Client: The target is a 4-vinyl reductase 4VR domain-containing protein from a Chloroflexota bacterium: MADIKKIVIERDLNPYHSFFASFFAGLGELGMLNQGSINIVAKRAADYLYSYLDAKEILPDMNAVPGDTKLEIIKNLIMYVNKILTMVGEYDLQEAGDNKVVLLIEGNTCRICPKGVGGAAVKGTLCPIPSLLEALINMIAQKDMLELITPGIEKEGSTCKAYFKVLN

The starting design is a nanobody: QVQLVESGGGLVQAGDSLRLSCAASGRTFRIFVMGWFRQAPGKERERVASIFPRVGITDYADSVKGRFTISRDNAKRTLYLQMNTLKPEDTAVYYCAAKIRGEPWYWGQGTQVTVSS

Co-folded model of the target and the binder:
């Protein structure tokens, strides 16, 4: 209750961040949404967002995304998408060996988290971001470029981690 | 659909700064990415710096990081490359380039930059 005002101001939430986080928090508390099902819902949302980017004529051309390495290209694409969707404040993409990458999110900067922003009192994780990015990036690339390895997000302190295999 | 005209090249000494400009006209609002490329005699054309105009995200080749800055003035439809701490190795013809999804790259005519030691 007292912390909602602080979260809204400190994370610079807009009405849609607040709606998304609180709405999915409610579904999670009703037992209607868990990490498995939010992954599926996130993939459906990615399909719509792809069409949104296309309709706004801001859909990336995968062949023109700058970068000297595949990691750099994927990182720039994630940065582009997040600049539009504004889902997280602080994040990074790093190599994790064996054609894997890890998305590192500072959890205190996430704007759409059903637990951290929406206040969901549920066990485990409830994060749509890794599946959303997997699906959206693969649609932009017009191939399976990323494969989410973790069931969703893994927490280490305040850091949220998602592991992807980078496919050829 | 897009026309690009570079300017600002010239002869400078090592350590000097130079600012390149690229005037863009035509269907510029559809540009997904713009950049500066350079080609030294006998070498392949290489990317120097890129910008996503709609979101302002930039990317640089390792050889120019910390020395060069790409920027854009949307009101003037002009792309800039601020080149600081120039080295003889930066000697090349510099090209402005723009990409619209589904179309080939658009290129300017190039502007010569020569850095003497």

How does it sit on the target?

Consultant: All structures and outcomes here are computed, not measured. Numbering is sequential along each chain, with no antibody scheme.

The nanobody covers a target loop and neighbouring helices. Its CDR1 residue Phe32 lies against target Pro60, Asp61, Ala64, Val65 and Tyr80, while CDR2 gathers around target Pro66 and Tyr80. Binder Arg30, Arg47 and Lys99 form salt bridges with target Glu57, Asp68 and Asp61, respectively.

Client: What does Asp59Ser in CDR2 do?

Consultant: It is predicted to bind better and becomes the current lead. Serine keeps the contact with target Pro66 but gives up aspartate's hydrogen bond to Asn76. Removing a partly buried charge may be worth more than that bond.

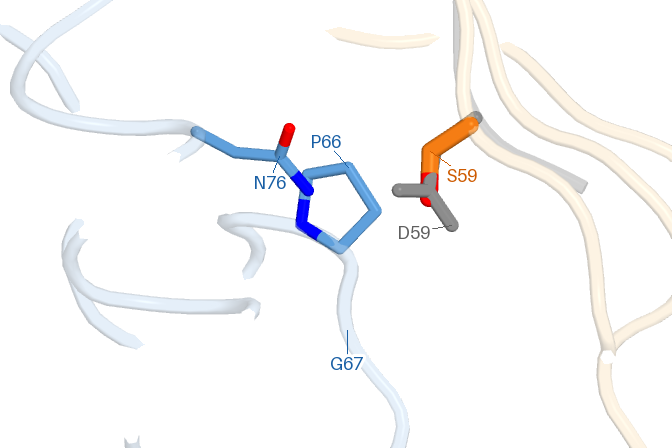
Asp59Ser, with the old side chain gray, the new one orange, and target Pro66, Gly67 and Asn76 blue. Dashes in these pictures mark polar contacts in a single prediction; the text goes by what most predictions agree on, which may be fewer bonds.

Client: With Ser59 kept, what about Arg101Tyr in CDR3?

Consultant: Computed binding goes down sharply. Both side chains rest against target Leu59 and Asp61, but tyrosine is neutral, so the loss may be arginine's attraction to this acidic loop.

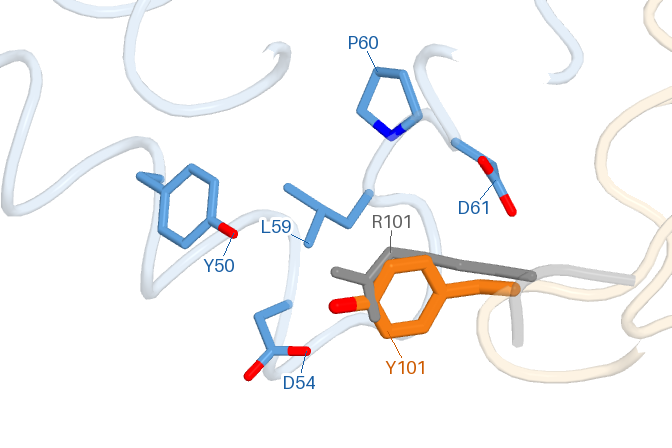
Arg101Tyr beside target Tyr50, Asp54, Leu59, Pro60 and Asp61.

Client: And Ser50Met in CDR2?

Consultant: This variant is predicted to bind far worse. Serine sits against target Pro66, where methionine may be too long. The variant cannot be placed reliably on the target, so its contacts are unknown.

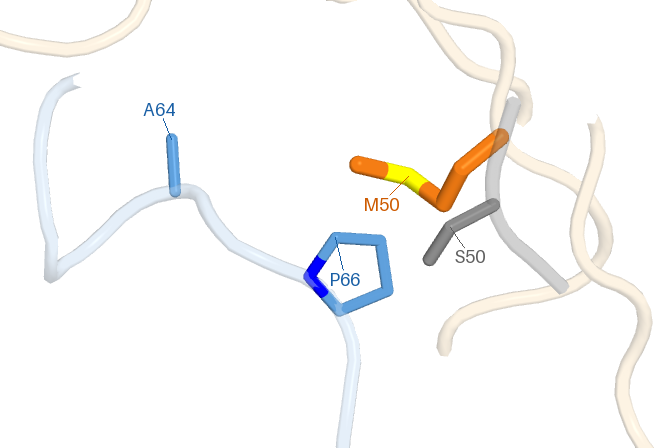
Ser50Met near target Ala64 and Pro66.

Client: How does Phe52Tyr, in the same loop, fare?

Consultant: Computed binding falls steeply. Phenylalanine nestles among target Pro66, Asn76 and Tyr80, whereas tyrosine yields no dependable arrangement. Its added hydroxyl may lack room or a hydrogen-bond partner.

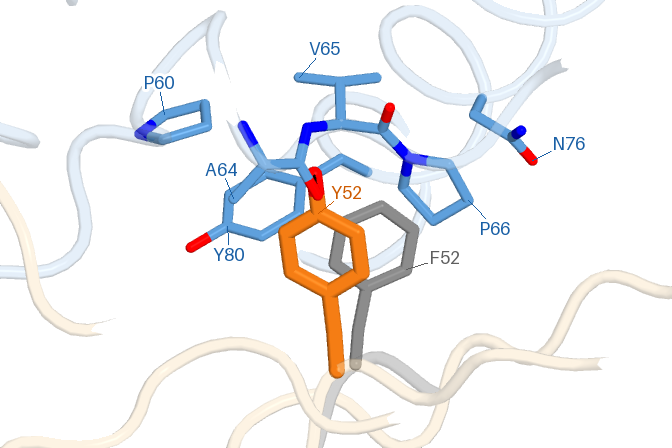
Phe52Tyr among target residues including Pro66, Asn76 and Tyr80.

Client: What happens with Gly102Thr in CDR3?

Consultant: It is predicted to bind much worse. Either residue only grazes target Asp61, but binder Val33 loses its packing against target Ala64. Glycine may allow a loop shape that branched threonine resists.

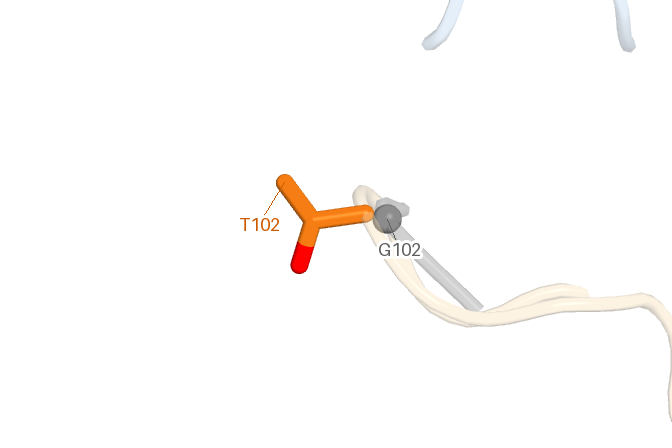
Gly102Thr, with no target residue close enough to draw.

Client: What about Phe52Met in CDR2?

Consultant: Computed binding goes up, so Met52 joins Ser59 in the current lead. Methionine meets the same target residues, Pro66, Asn76 and Tyr80, while binder Arg47 stops packing against Pro66. A flexible, nonpolar chain may fit this spot better than either aromatic ring.

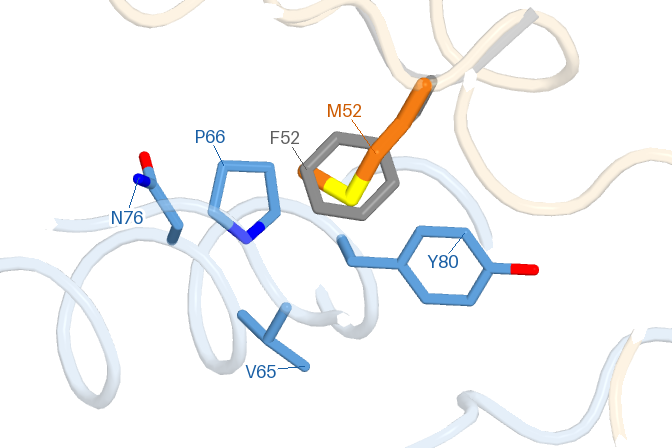
Phe52Met with target Val65, Pro66, Asn76 and Tyr80.

Client: On that lead, what does Val55Met in CDR2 do?

Consultant: It is predicted to bind far worse. Methionine retains valine's contacts with target Tyr80 and Lys83 and also reaches Ile84. The contacts do not explain the loss, though this helical surface may prefer a compact side chain.

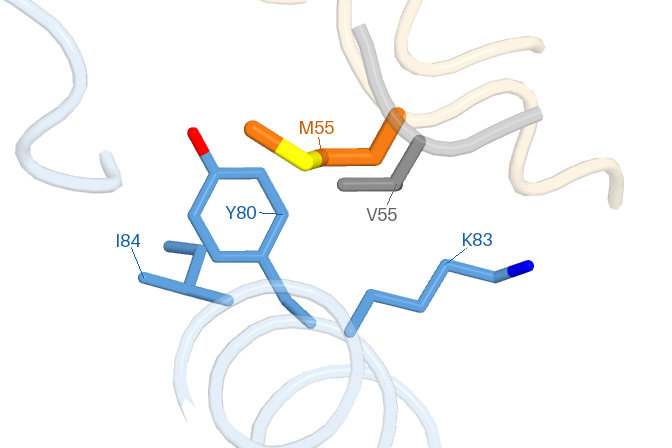
Val55Met beside target Tyr80, Lys83 and Ile84.

Client: And Phe32Asp in CDR1?

Consultant: Computed binding drops a long way. The ring's broad contact with the target loop and Tyr80 shrinks to a brush with Leu59 and Asp61, and the new negative charge probably repels Asp61. New contacts from binder Arg54, Ile57 and Lys65 to target Tyr80, Asn76 and Glu72, respectively, do not compensate.

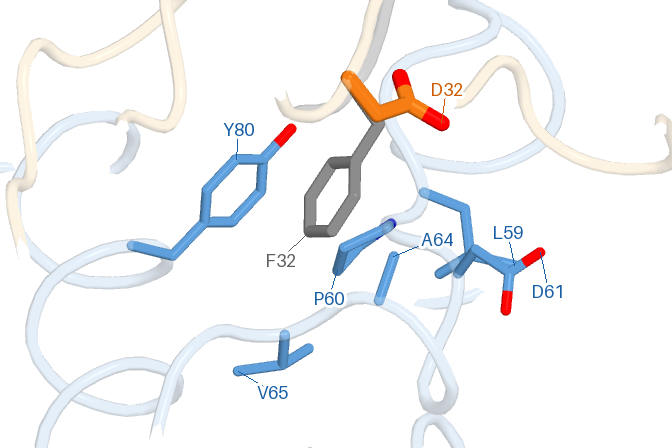
Phe32Asp with target Leu59, Pro60, Asp61, Ala64, Val65 and Tyr80.

Client: What follows from Ile57Ser in CDR2?

Consultant: The variant is predicted to bind much worse. Isoleucine lies against target Met79 and Lys83, and with serine the binding arrangement becomes uncertain. A small polar residue probably cannot replace that hydrophobic cover.

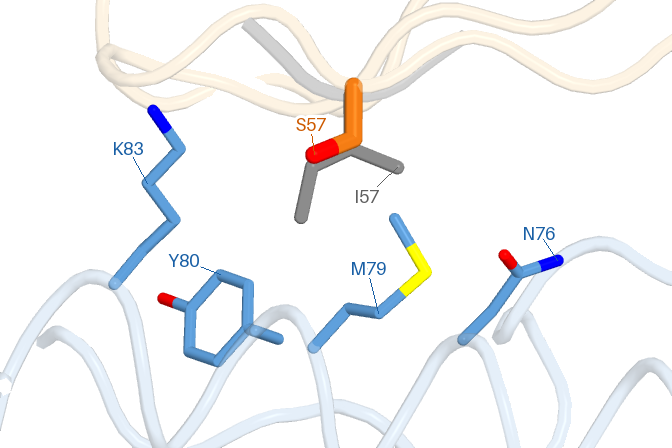
Ile57Ser laid onto the earlier design's pose, with target Asn76, Met79, Tyr80 and Lys83.

Client: How about Ser50Tyr in CDR2?

Consultant: Computed binding goes far down. Serine's contact with target Pro66 gives way to a complex too uncertain to interpret. A bulky ring plausibly crowds the proline.

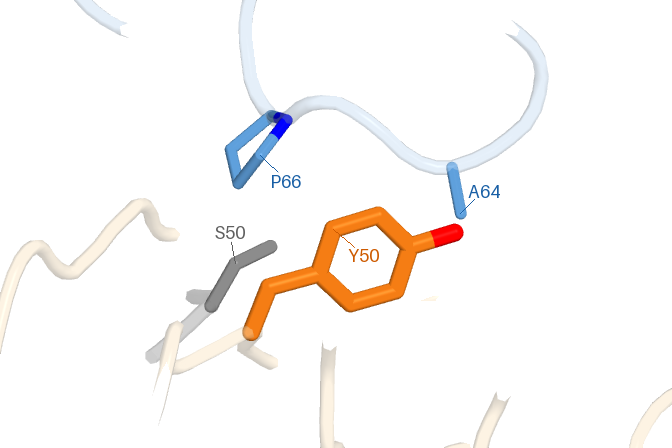
Ser50Tyr near target Ala64 and Pro66.

Client: And Ser50Ala at that position?

Consultant: It too is predicted to bind far worse. Alanine still meets target Pro66, but binder Trp105 loses target Ala64, while binder Arg54 gains target Tyr80 and Ile84, among other shifts. Bulk cannot explain this result, so serine's hydroxyl may matter as well as its size.

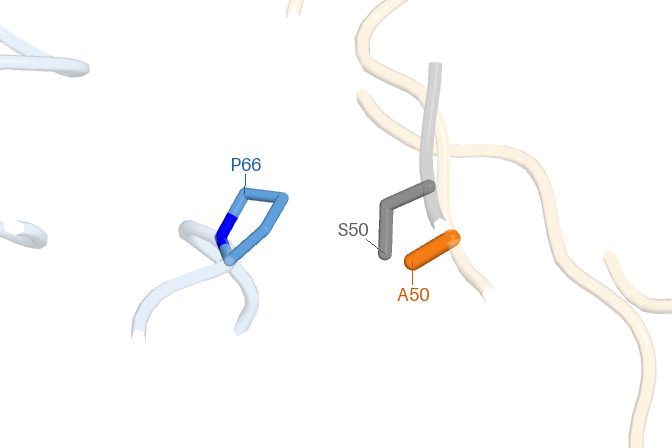
Ser50Ala beside target Pro66.

Client: What does Lys99Ala in CDR3 change?

Consultant: Computed binding falls heavily. Lysine forms a salt bridge with target Asp61 and leans on Ala64, whereas alanine only skims Ala64. Both the charge and the reach probably count.

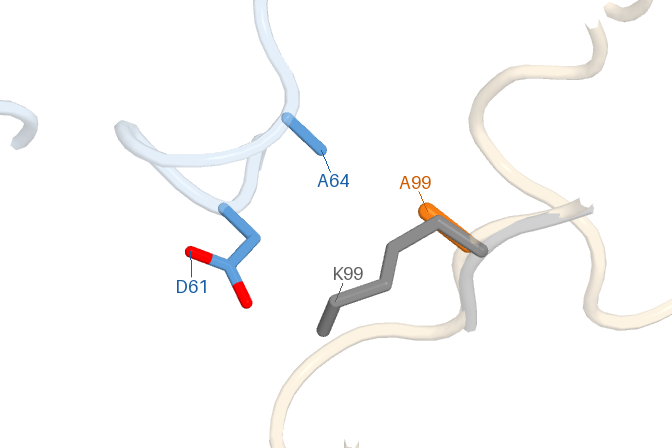
Lys99Ala with target Asp61 and Ala64.

Client: What about Val33Ile in CDR1?

Consultant: This variant is predicted to bind much worse. Valine makes only light contact with target Ala64 and Pro66, and isoleucine leaves no trustworthy placement. One extra carbon may crowd the target loop or neighbouring binder residues.

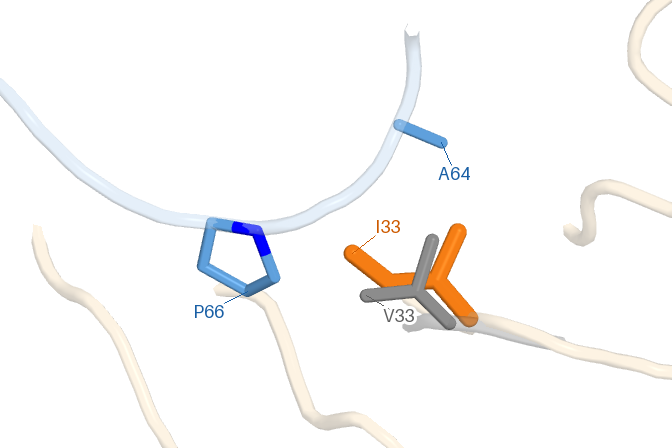
Val33Ile near target Ala64 and Pro66.

Client: How does Val55Arg in CDR2 fare?

Consultant: Computed binding goes down greatly. Valine rests on target Tyr80 and Lys83, while arginine's contacts cannot be established. Repulsion from Lys83 is possible, but excess length would account for both arginine and methionine.

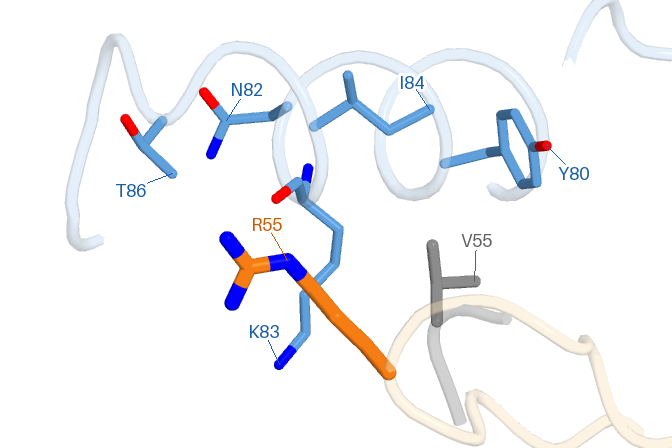
Val55Arg laid onto the earlier design's pose, with target residues including Tyr80, Lys83 and Ile84.

Client: What does Ser50Met do now that the binder carries Met52?

Consultant: It is again predicted to bind far worse. Here methionine keeps serine's contact with target Pro66, binder Arg54 gains target Tyr80, and binder Arg101 hydrogen-bonds to the backbone of target Ile140. These gains do not explain the drop, though they may reflect a shifted fit.

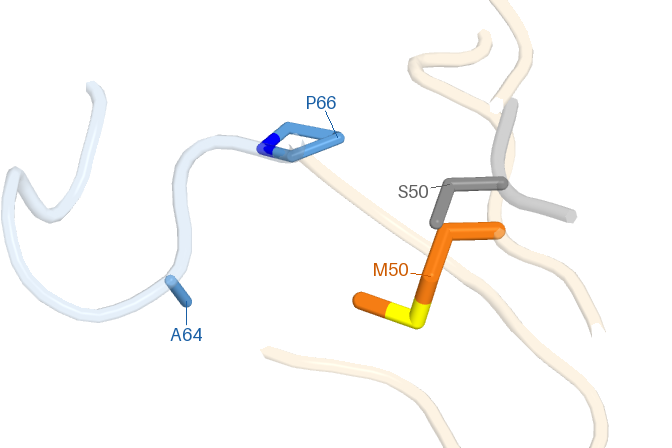
Ser50Met with target Ala64 and Pro66.

Client: And Phe29Asp in CDR1?

Consultant: Computed binding goes up, and this variant becomes the current lead. Neither residue touches the target consistently, so the contacts offer no explanation. An indirect effect on CDR1 shape is possible.

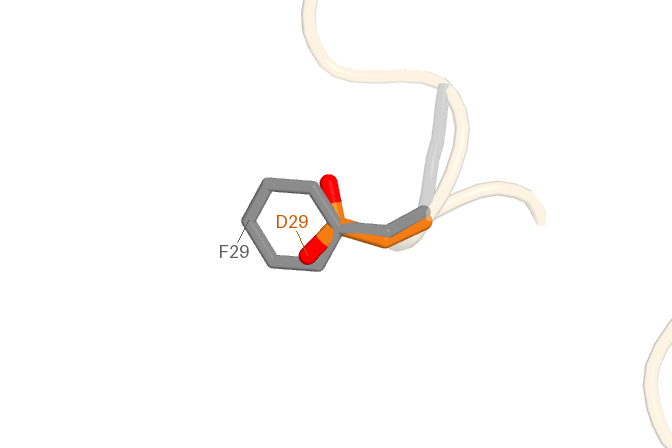
Phe29Asp, with no target residue near enough to show.

Client: Which design comes out best overall?

Consultant: The one carrying the substitutions Phe29Asp, Phe52Met and Asp59Ser: QVQLVESGGGLVQAGDSLRLSCAASGRTDRIFVMGWFRQAPGKERERVASIMPRVGITSYADSVKGRFTISRDNAKRTLYLQMNTLKPEDTAVYYCAAKIRGEPWYWGQGTQVTVSS

It is predicted to bind far better than the starting design, and its interface is modelled with confidence.

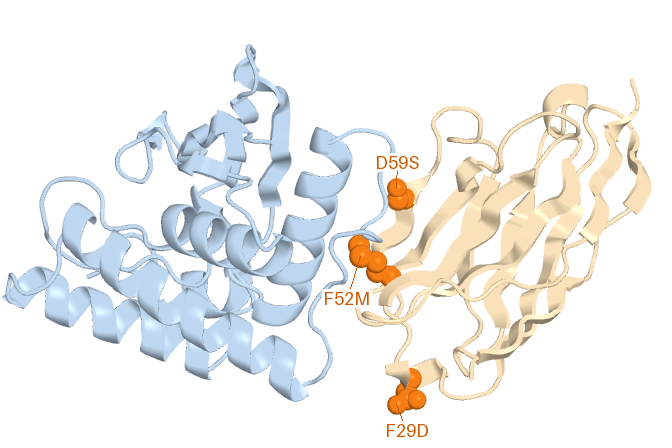
The final complex, with the target pale blue, the binder pale orange and the changed side chains as orange spheres.

Client: What does this target want from a binder?

Consultant: The predictions favor a closely fitted, largely nonpolar core around target Pro66 and Tyr80. On the binder, that means an aromatic ring at 32, flexible methionine at 52, compact valine at 55 and hydrophobic isoleucine at 57. Beside target Pro66, they favor serine at binder positions 50 and 59.

Near target Asp61, they favor the positive charges of binder Lys99 and Arg101. Binder Arg30, Arg47 and Lys65 also pair with target acids, although no variant tests them. Binder Asp29 is favored for reasons that remain unclear.

The predictions argue against enlarging binder Val33, Val55 or Gly102, replacing Ser50, putting polar groups at 32, 52 or 57, and removing the positive charges at 99 or 101. Extra contacts alone are a poor guide, since several variants gain them while computed binding falls.